# Substitutions in a minibinder against an Amycolatopsis nuclear transport factor 2 family protein

The target was a nuclear transport factor 2 family protein from Amycolatopsis.

Target sequence: MATVSEATKPATGGAVAHSPDGAASVMEEYFHALGAKDLETVCRITGPAFDGGMKECRDLTPVQFGMLSDDDLKKLKAIRVDRAKLQSKGPDKVVVPPASIAPQIAMMAAEPKTFTMAWRGGTWVVVD

Starting binder sequence: GIKNMTMKELVEEVSKAFRRMAKLFPEVQELMKKGKASPELIEAYKKAGKVFAFLMFNANLKALTREQLEKVLREFLDAIEKMEKLKN

A model of the two together, with the target as the first chain:
Amino acid sequence: MATVSEATKPATGGAVAHSPDGAASVMEEYFHALGAKDLETVCRITGPAFDGGMKECRDLTPVQFGMLSDDDLKKLKAIRVDRAKLQSKGPDKVVVPPASIAPQIAMMAAEPKTFTMAWRGGTWVVVD
Amino acid sequence: GIKNMTMKELVEEVSKAFRRMAKLFPEVQELMKKGKASPELIEAYKKAGKVFAFLMFNANLKALTREQLEKVLREFLDAIEKMEKLKN
Repeated sequence: MATVSEATKPATGGAVAHSPDGAASVMEEYFHALGAKDLETVCRITGPAFDGGMKECRDLTPVQFGMLSDDDLKKLKAIRVDRAKLQSKGPDKVVVPPASIAPQIAMMAAEPKTFTMAWRGGTWVVVD
Repeated sequence: GIKNMTMKELVEEVSKAFRRMAKLFPEVQELMKKGKASPELIEAYKKAGKVFAFLMFNANLKALTREQLEKVLREFLDAIEKMEKLKN
């Protein structure tokens, strides 16, 4: 029996690399999800940062969606994270400085934020 | 007052204000859509919206400085008071 292309399967799960490169990809996914108003993806990645956890993220994020301008959404969908500017703090922690994130929406430019990501449950999540 | 709160109390009060604002914003947005929001209400909404957006990116409140928490709390409480009065 001929095998179906096995070579296409290694990336099938979109498995997140346990590395700064993987953290950058998840951070980009978070911003792109904000731009797409994708509640489930946003909260999967940033829910751990909320004091009230996933429930708080799910309750508050739709309010944020209502406040994003069309220009904000476009910029969020275009964000890239410069891997060269990420800072590893051991194997399970990556610091994402504001200089690594472009373009910036107006709020981010006015109050630059450094994000902290942690490796949890086989993926990167935002914890700060 | 706010100056006398512990850091734990500040985090708790900011969190409560954050959730209260989340209930209030959609109500004000609806009034704005209907043309029933005064200029003062719209201004209060825009100012509070900037603080709300800041907290959505800084939702780990324990990582904020005391000065940041006090500023956010004062701004939220002022905005909540104004918006609740003005939306009627």

All structures and outcomes here came from model predictions, and none was measured in an experiment.

## Variant 1: G49V and A59L

Predicted affinity for the target fell after G49V and A59L. Binder position 49 went from grazing target Met67 to grazing Met107, while Leu59, in the binder's loop, kept alanine's contact with target Phe50 and added Gln64. The pose shifted, and binder Met56 lost target Phe50 and Leu60. Added bulk may have displaced the binder, but neither substitution was tested alone.

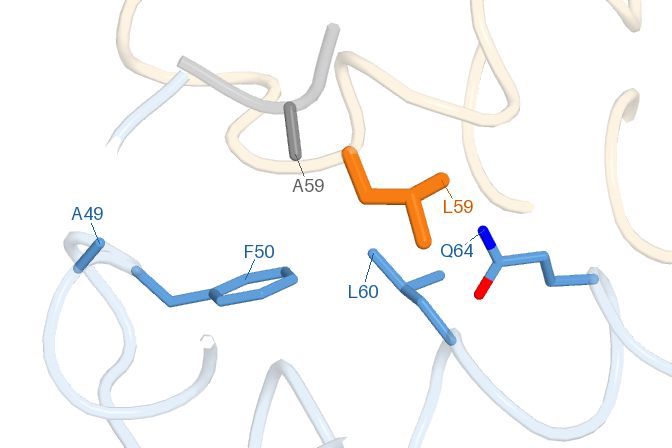
A59L near target Ala49, Phe50, Leu60 and Gln64, with the old side chain gray, the new one orange and target residues blue. These views use one predicted model apiece and draw its polar contacts as dashes; the text follows the consensus of the predictions, so the two can differ.

## Variant 2: V11K

With V11K, the modelled association seemed to deteriorate. Val11, in the binder's first helix, had only brushed target Asp51, and lysine formed no lasting contact despite its complementary charge. The contacts did not explain the decline.

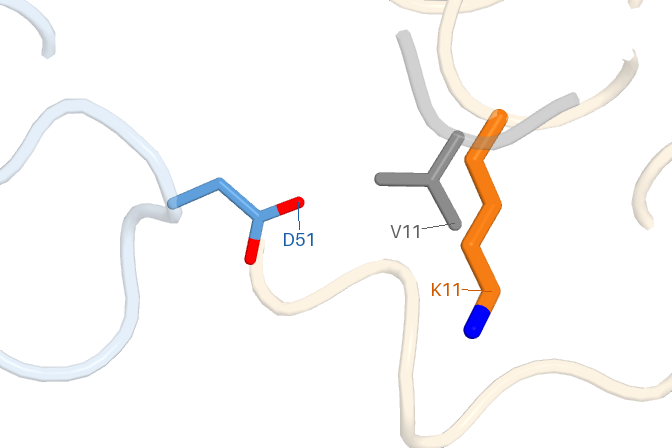
V11K beside target Asp51.

## Variant 3: A22S and F25K

The variant with A22S and F25K was predicted to bind far more weakly than the running best. In the binder's first helix, Ala22 had skimmed target Leu60 and Val63, and Phe25 had rested on target Val63 and Met67. The variant could not be placed reliably. Polar side chains probably suited this greasy patch poorly, though their separate effects were unknown.

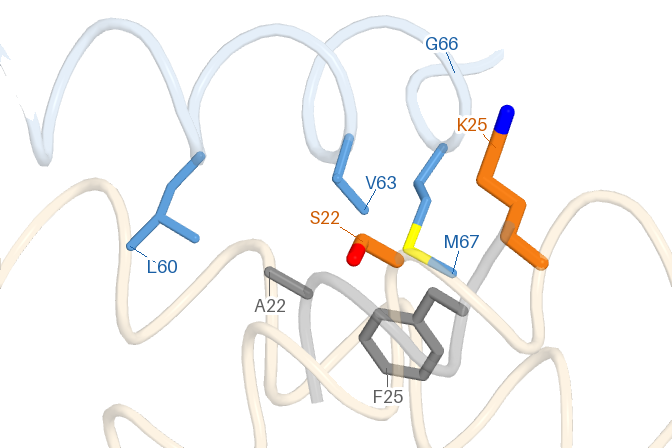
F25K and A22S with target Leu60, Val63, Gly66 and Met67.

## Variant 4: N60M

N60M brought a steep decline in computed affinity from the running best. Binder Asn60 had made a backbone-to-backbone hydrogen bond with target Ala49, and with methionine no dependable pose emerged. Methionine has the same backbone groups, so the asparagine side chain may have helped shape or position the loop.

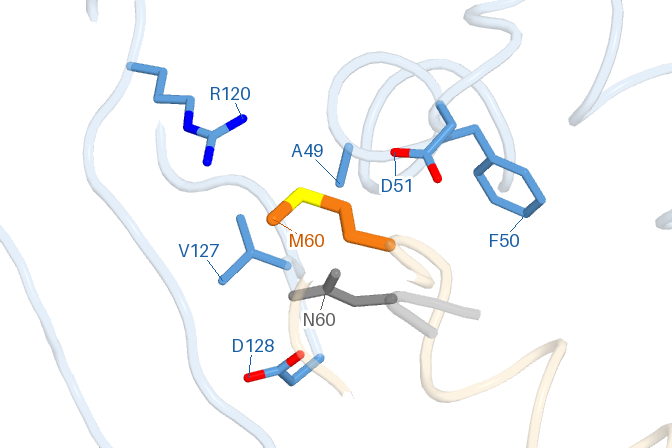
N60M among target Ala49, Phe50, Asp51, Val127 and Asp128.

## Variant 5: F54Y and F57Y

Together, F54Y and F57Y in the binder's second helix disfavored predicted binding. Packing between binder position 54 and target Glu111 faded to a light touch. Binder Tyr57 kept target Met107, Met108 and Phe115 but exchanged Tyr30 for Lys113. Burying a hydroxyl there may have been costly, although either substitution could have been responsible.

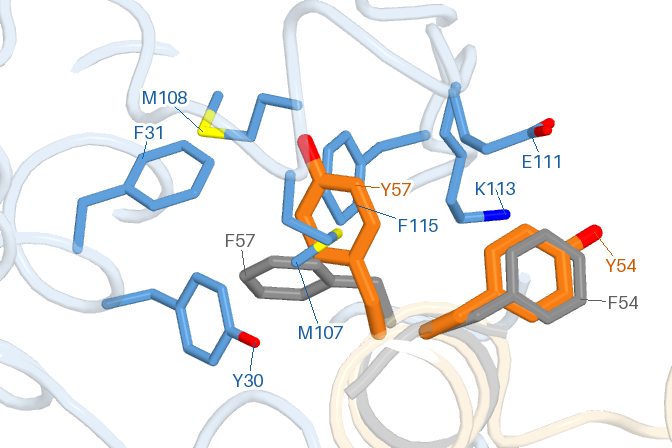
F57Y and F54Y with target Tyr30, Met107, Met108, Glu111, Lys113 and Phe115.

## Variant 6: A59R

Expected affinity dropped sharply after A59R. Binder Ala59 had sat against target Phe50, whereas arginine found no stable partner. The binder's loop also lost its Asn60 backbone bond to target Ala49 and its Leu61 contact with target Asp51. Alongside variant 1, this suggested little room at position 59.

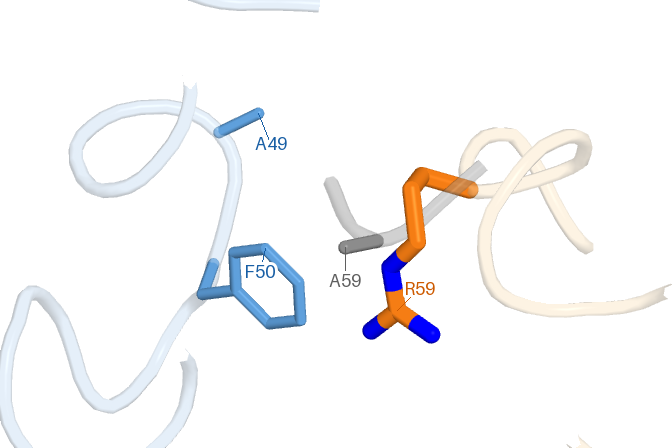
A59R next to target Ala49 and Phe50.

## Variant 7: F18R

With F18R, the modelled association appeared to improve. Phe18, in the binder's first helix, had leaned on target Leu60. Arginine kept that contact, reached target Phe50 and formed a salt bridge with Glu56. Its long stem apparently served the hydrophobic surface while its tip met the acid. Elsewhere, binder Asn60 gained a hydrogen bond to target Asp128. F18R was carried forward, replacing the start as the running best.

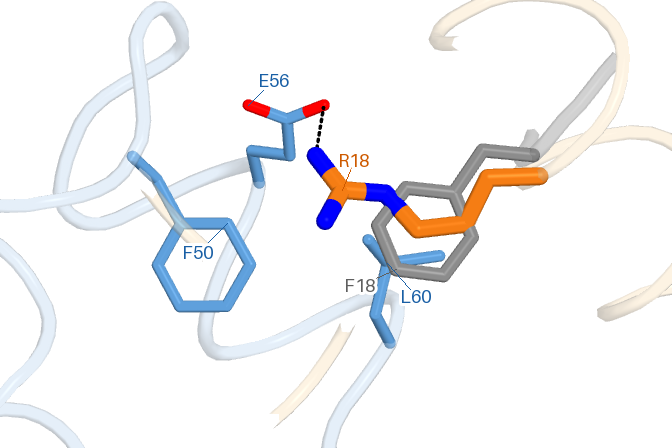
F18R with target Phe50, Glu56 and Leu60.

## Variant 8: A53L

Set against the running best, the A53L variant was a stronger predicted binder. Ala53, in the binder's second helix, had reached only target Met107. Leucine added Gln64, Met67 and Leu68, probably filling a largely hydrophobic space. Although binder Phe57 lost target Tyr30 and Met108, A53L joined F18R in the running best.

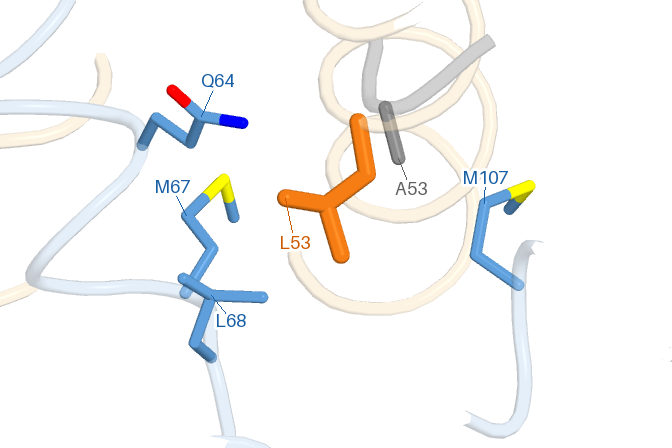
A53L among target Gln64, Met67, Leu68 and Met107.

## Variant 9: R19D and K50Y

R19D with K50Y produced no real departure from the running best in computed affinity. Both original binder residues had made only glancing contacts. Binder Tyr50 lay against target Met107 and hydrogen-bonded to Glu111, while binder Asp19 put a like charge near target Glu56. A gain and a penalty may have cancelled, and neither substitution was kept.

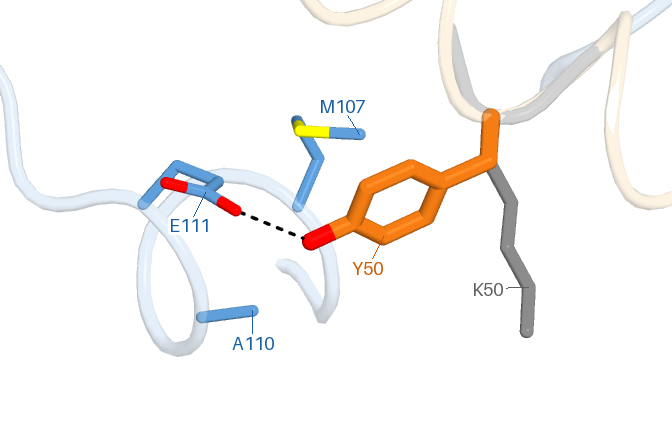
K50Y near target Met107, Ala110 and Glu111.

## Variant 10: S15Y and F57Q

The combination of S15Y and F57Q strongly disfavored predicted binding. Binder position 15 grazed target Glu56 before and after. Binder Phe57 had by now settled against target Leu34, Ile105 and Met107, of which glutamine retained only Met107. Losing the ring from that hydrophobic pocket was a plausible cause, but F57Q was not isolated.

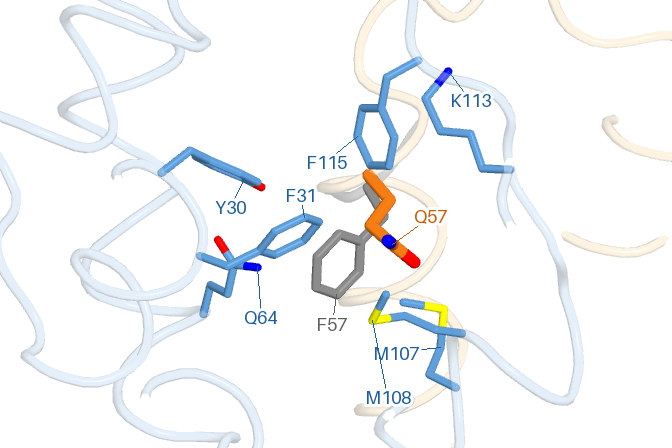
F57Q with target Tyr30, Phe31, Met107, Met108 and Phe115.

## Variant 11: K23D

Predicted affinity was essentially unchanged after K23D, which was not kept. Neither side chain at this position in the binder's first helix held a target contact, probably explaining why reversing the charge mattered so little.

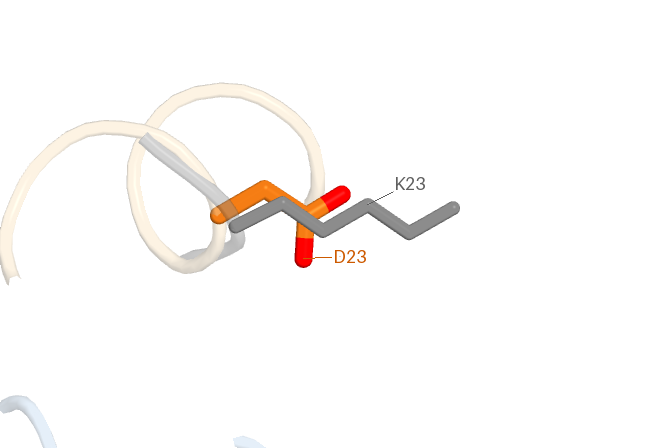
K23D, with no target residue close enough to draw.

## Variant 12: Q29L

With Q29L, the modelled association seemed to hold. Binder Gln29 had lightly touched target Gly66, and leucine made no persistent contact, suggesting that the touch contributed little. The running best kept glutamine.

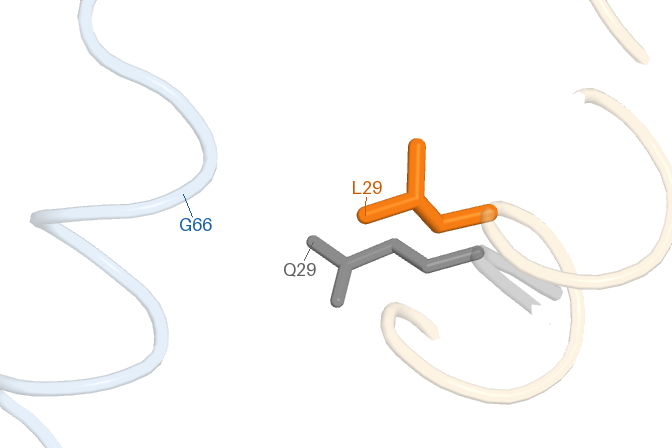
Q29L beside target Gly66.

## Variant 13: N58E

The N58E variant was a weaker predicted binder than the running best. Asn58, in the binder's loop, had rested against target Lys113, and glutamate added a salt bridge to it. However, binder Leu53 lost target Met107, and binder Asn60 lost its packing against target Ala49. These losses may have outweighed both the charge pair and binder Phe57's regained contacts with target Tyr30 and Met108.

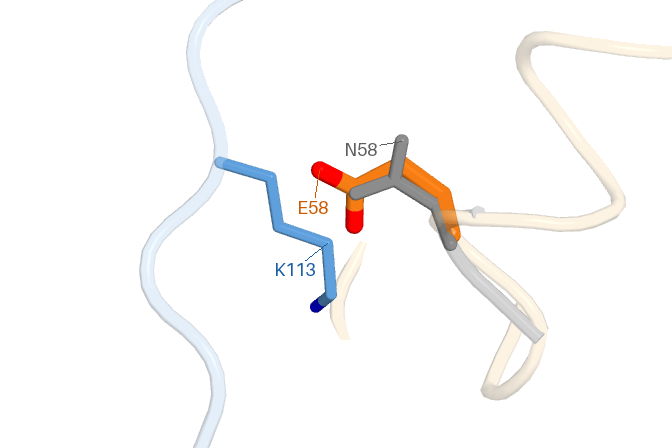
N58E beside target Lys113.

## Variant 14: R19Y and L53M

Computed affinity with R19Y and L53M stayed about level with the running best. Binder Arg19 had skimmed target Glu56 and Leu60, whereas tyrosine packed against both and hydrogen-bonded to target Asp59. Binder Met53 met the same partners as leucine. The richer contacts brought no evident net benefit, and the pair was not carried forward.

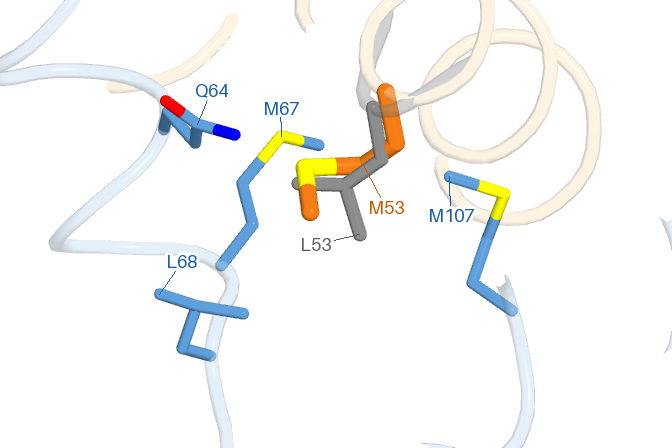
L53M among target Gln64, Met67, Leu68 and Met107.

## Variant 15: F25I and F76S

F25I and F76S together favored predicted binding, and both entered the running best. Binder Ile25 covered target Val63 and Met67 as phenylalanine had, preserving the hydrophobic match. Position 76, in the binder's third helix, had no sustained target contact either way. The contacts did not account for the gain, and neither substitution could be credited alone.

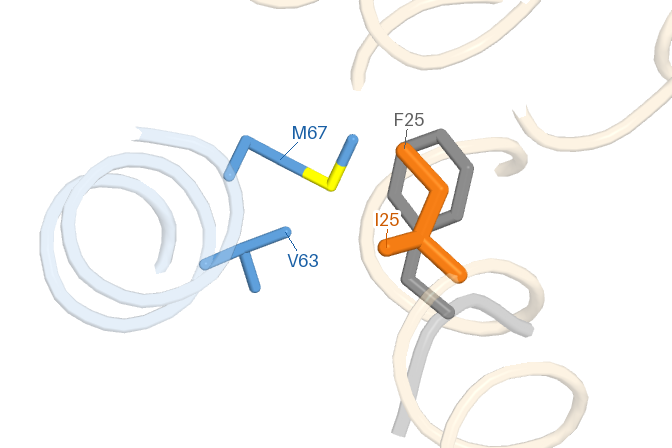
F25I with target Val63 and Met67.

## Variant 16: Q29N

Expected affinity remained about the same after Q29N, which was not kept. In the running best, binder Gln29 now hydrogen-bonded to the backbone of target Gly66. The shorter asparagine lost that bond, again suggesting that this position contributed little.

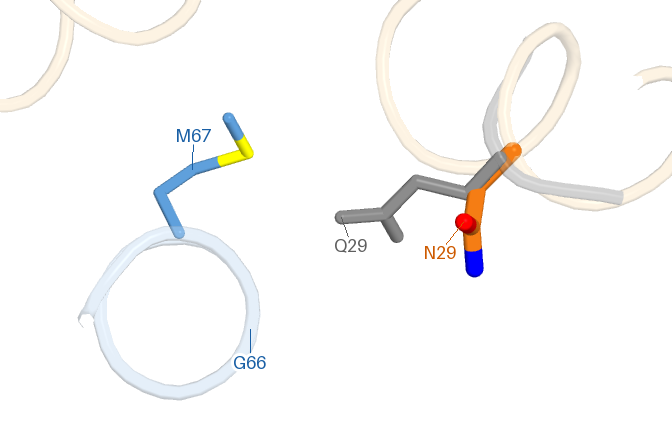
Q29N near target Gly66 and Met67.

## Variant 17: S15R

With S15R, the modelled association appeared steady, and the running best stood. Binder Ser15 had just brushed target Glu56, while arginine formed salt bridges with target Asp51 and Glu56. The cost of desolvating and ordering a flexible charged side chain may have offset the attraction.

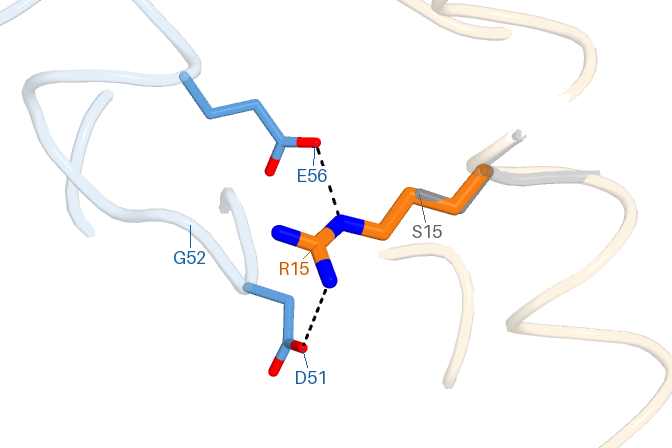
S15R with target Asp51, Gly52 and Glu56.

## The best design overall

Variant 15, carrying F18R, F25I, A53L and F76S, ranked highest. It was predicted to bind far better than the start, with a confidently modelled interface.

Final binder sequence: GIKNMTMKELVEEVSKARRRMAKLIPEVQELMKKGKASPELIEAYKKAGKVFLFLMFNANLKALTREQLEKVLRESLDAIEKMEKLKN

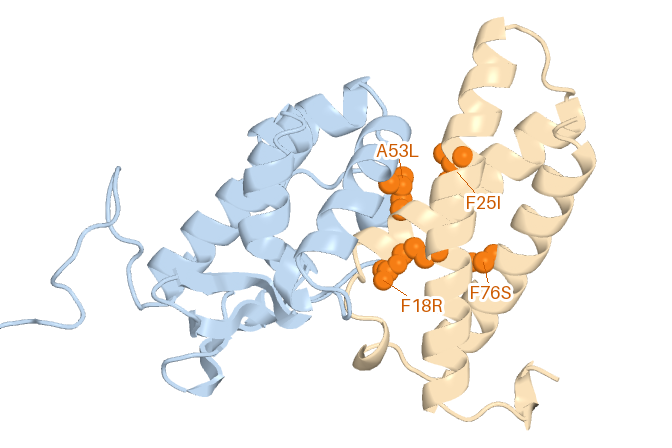
The final complex, with the target pale blue, the binder pale orange and side chains that differ from the start as orange spheres.

## What this target wanted from a binder

The predictions favored hydrophobic side chains along the target surface from Leu60 to Leu68. Binder Ile25, Phe52, Leu53 and Met56 supplied them, with leucine preferred to alanine at 53. Binder Phe54 and Phe57 covered the region around target Met107. At binder position 18, arginine beat phenylalanine, apparently by combining packing with a salt bridge to target Glu56. In the binder's loop, the predictions favored a small Ala59 against target Phe50 and an Asn60 that hydrogen-bonded to target Asp128 and the Val127 backbone. Binder Lys62, never varied, paired with target Asp51.

The models argued against bulk at binder position 59, methionine at 60, lysine at 11 and glutamate at 58. More polar residues at 22, 25, 54 and 57 also looked risky, though that evidence came only from paired substitutions. Extra salt bridges or hydrogen bonds did not by themselves ensure better predicted binding.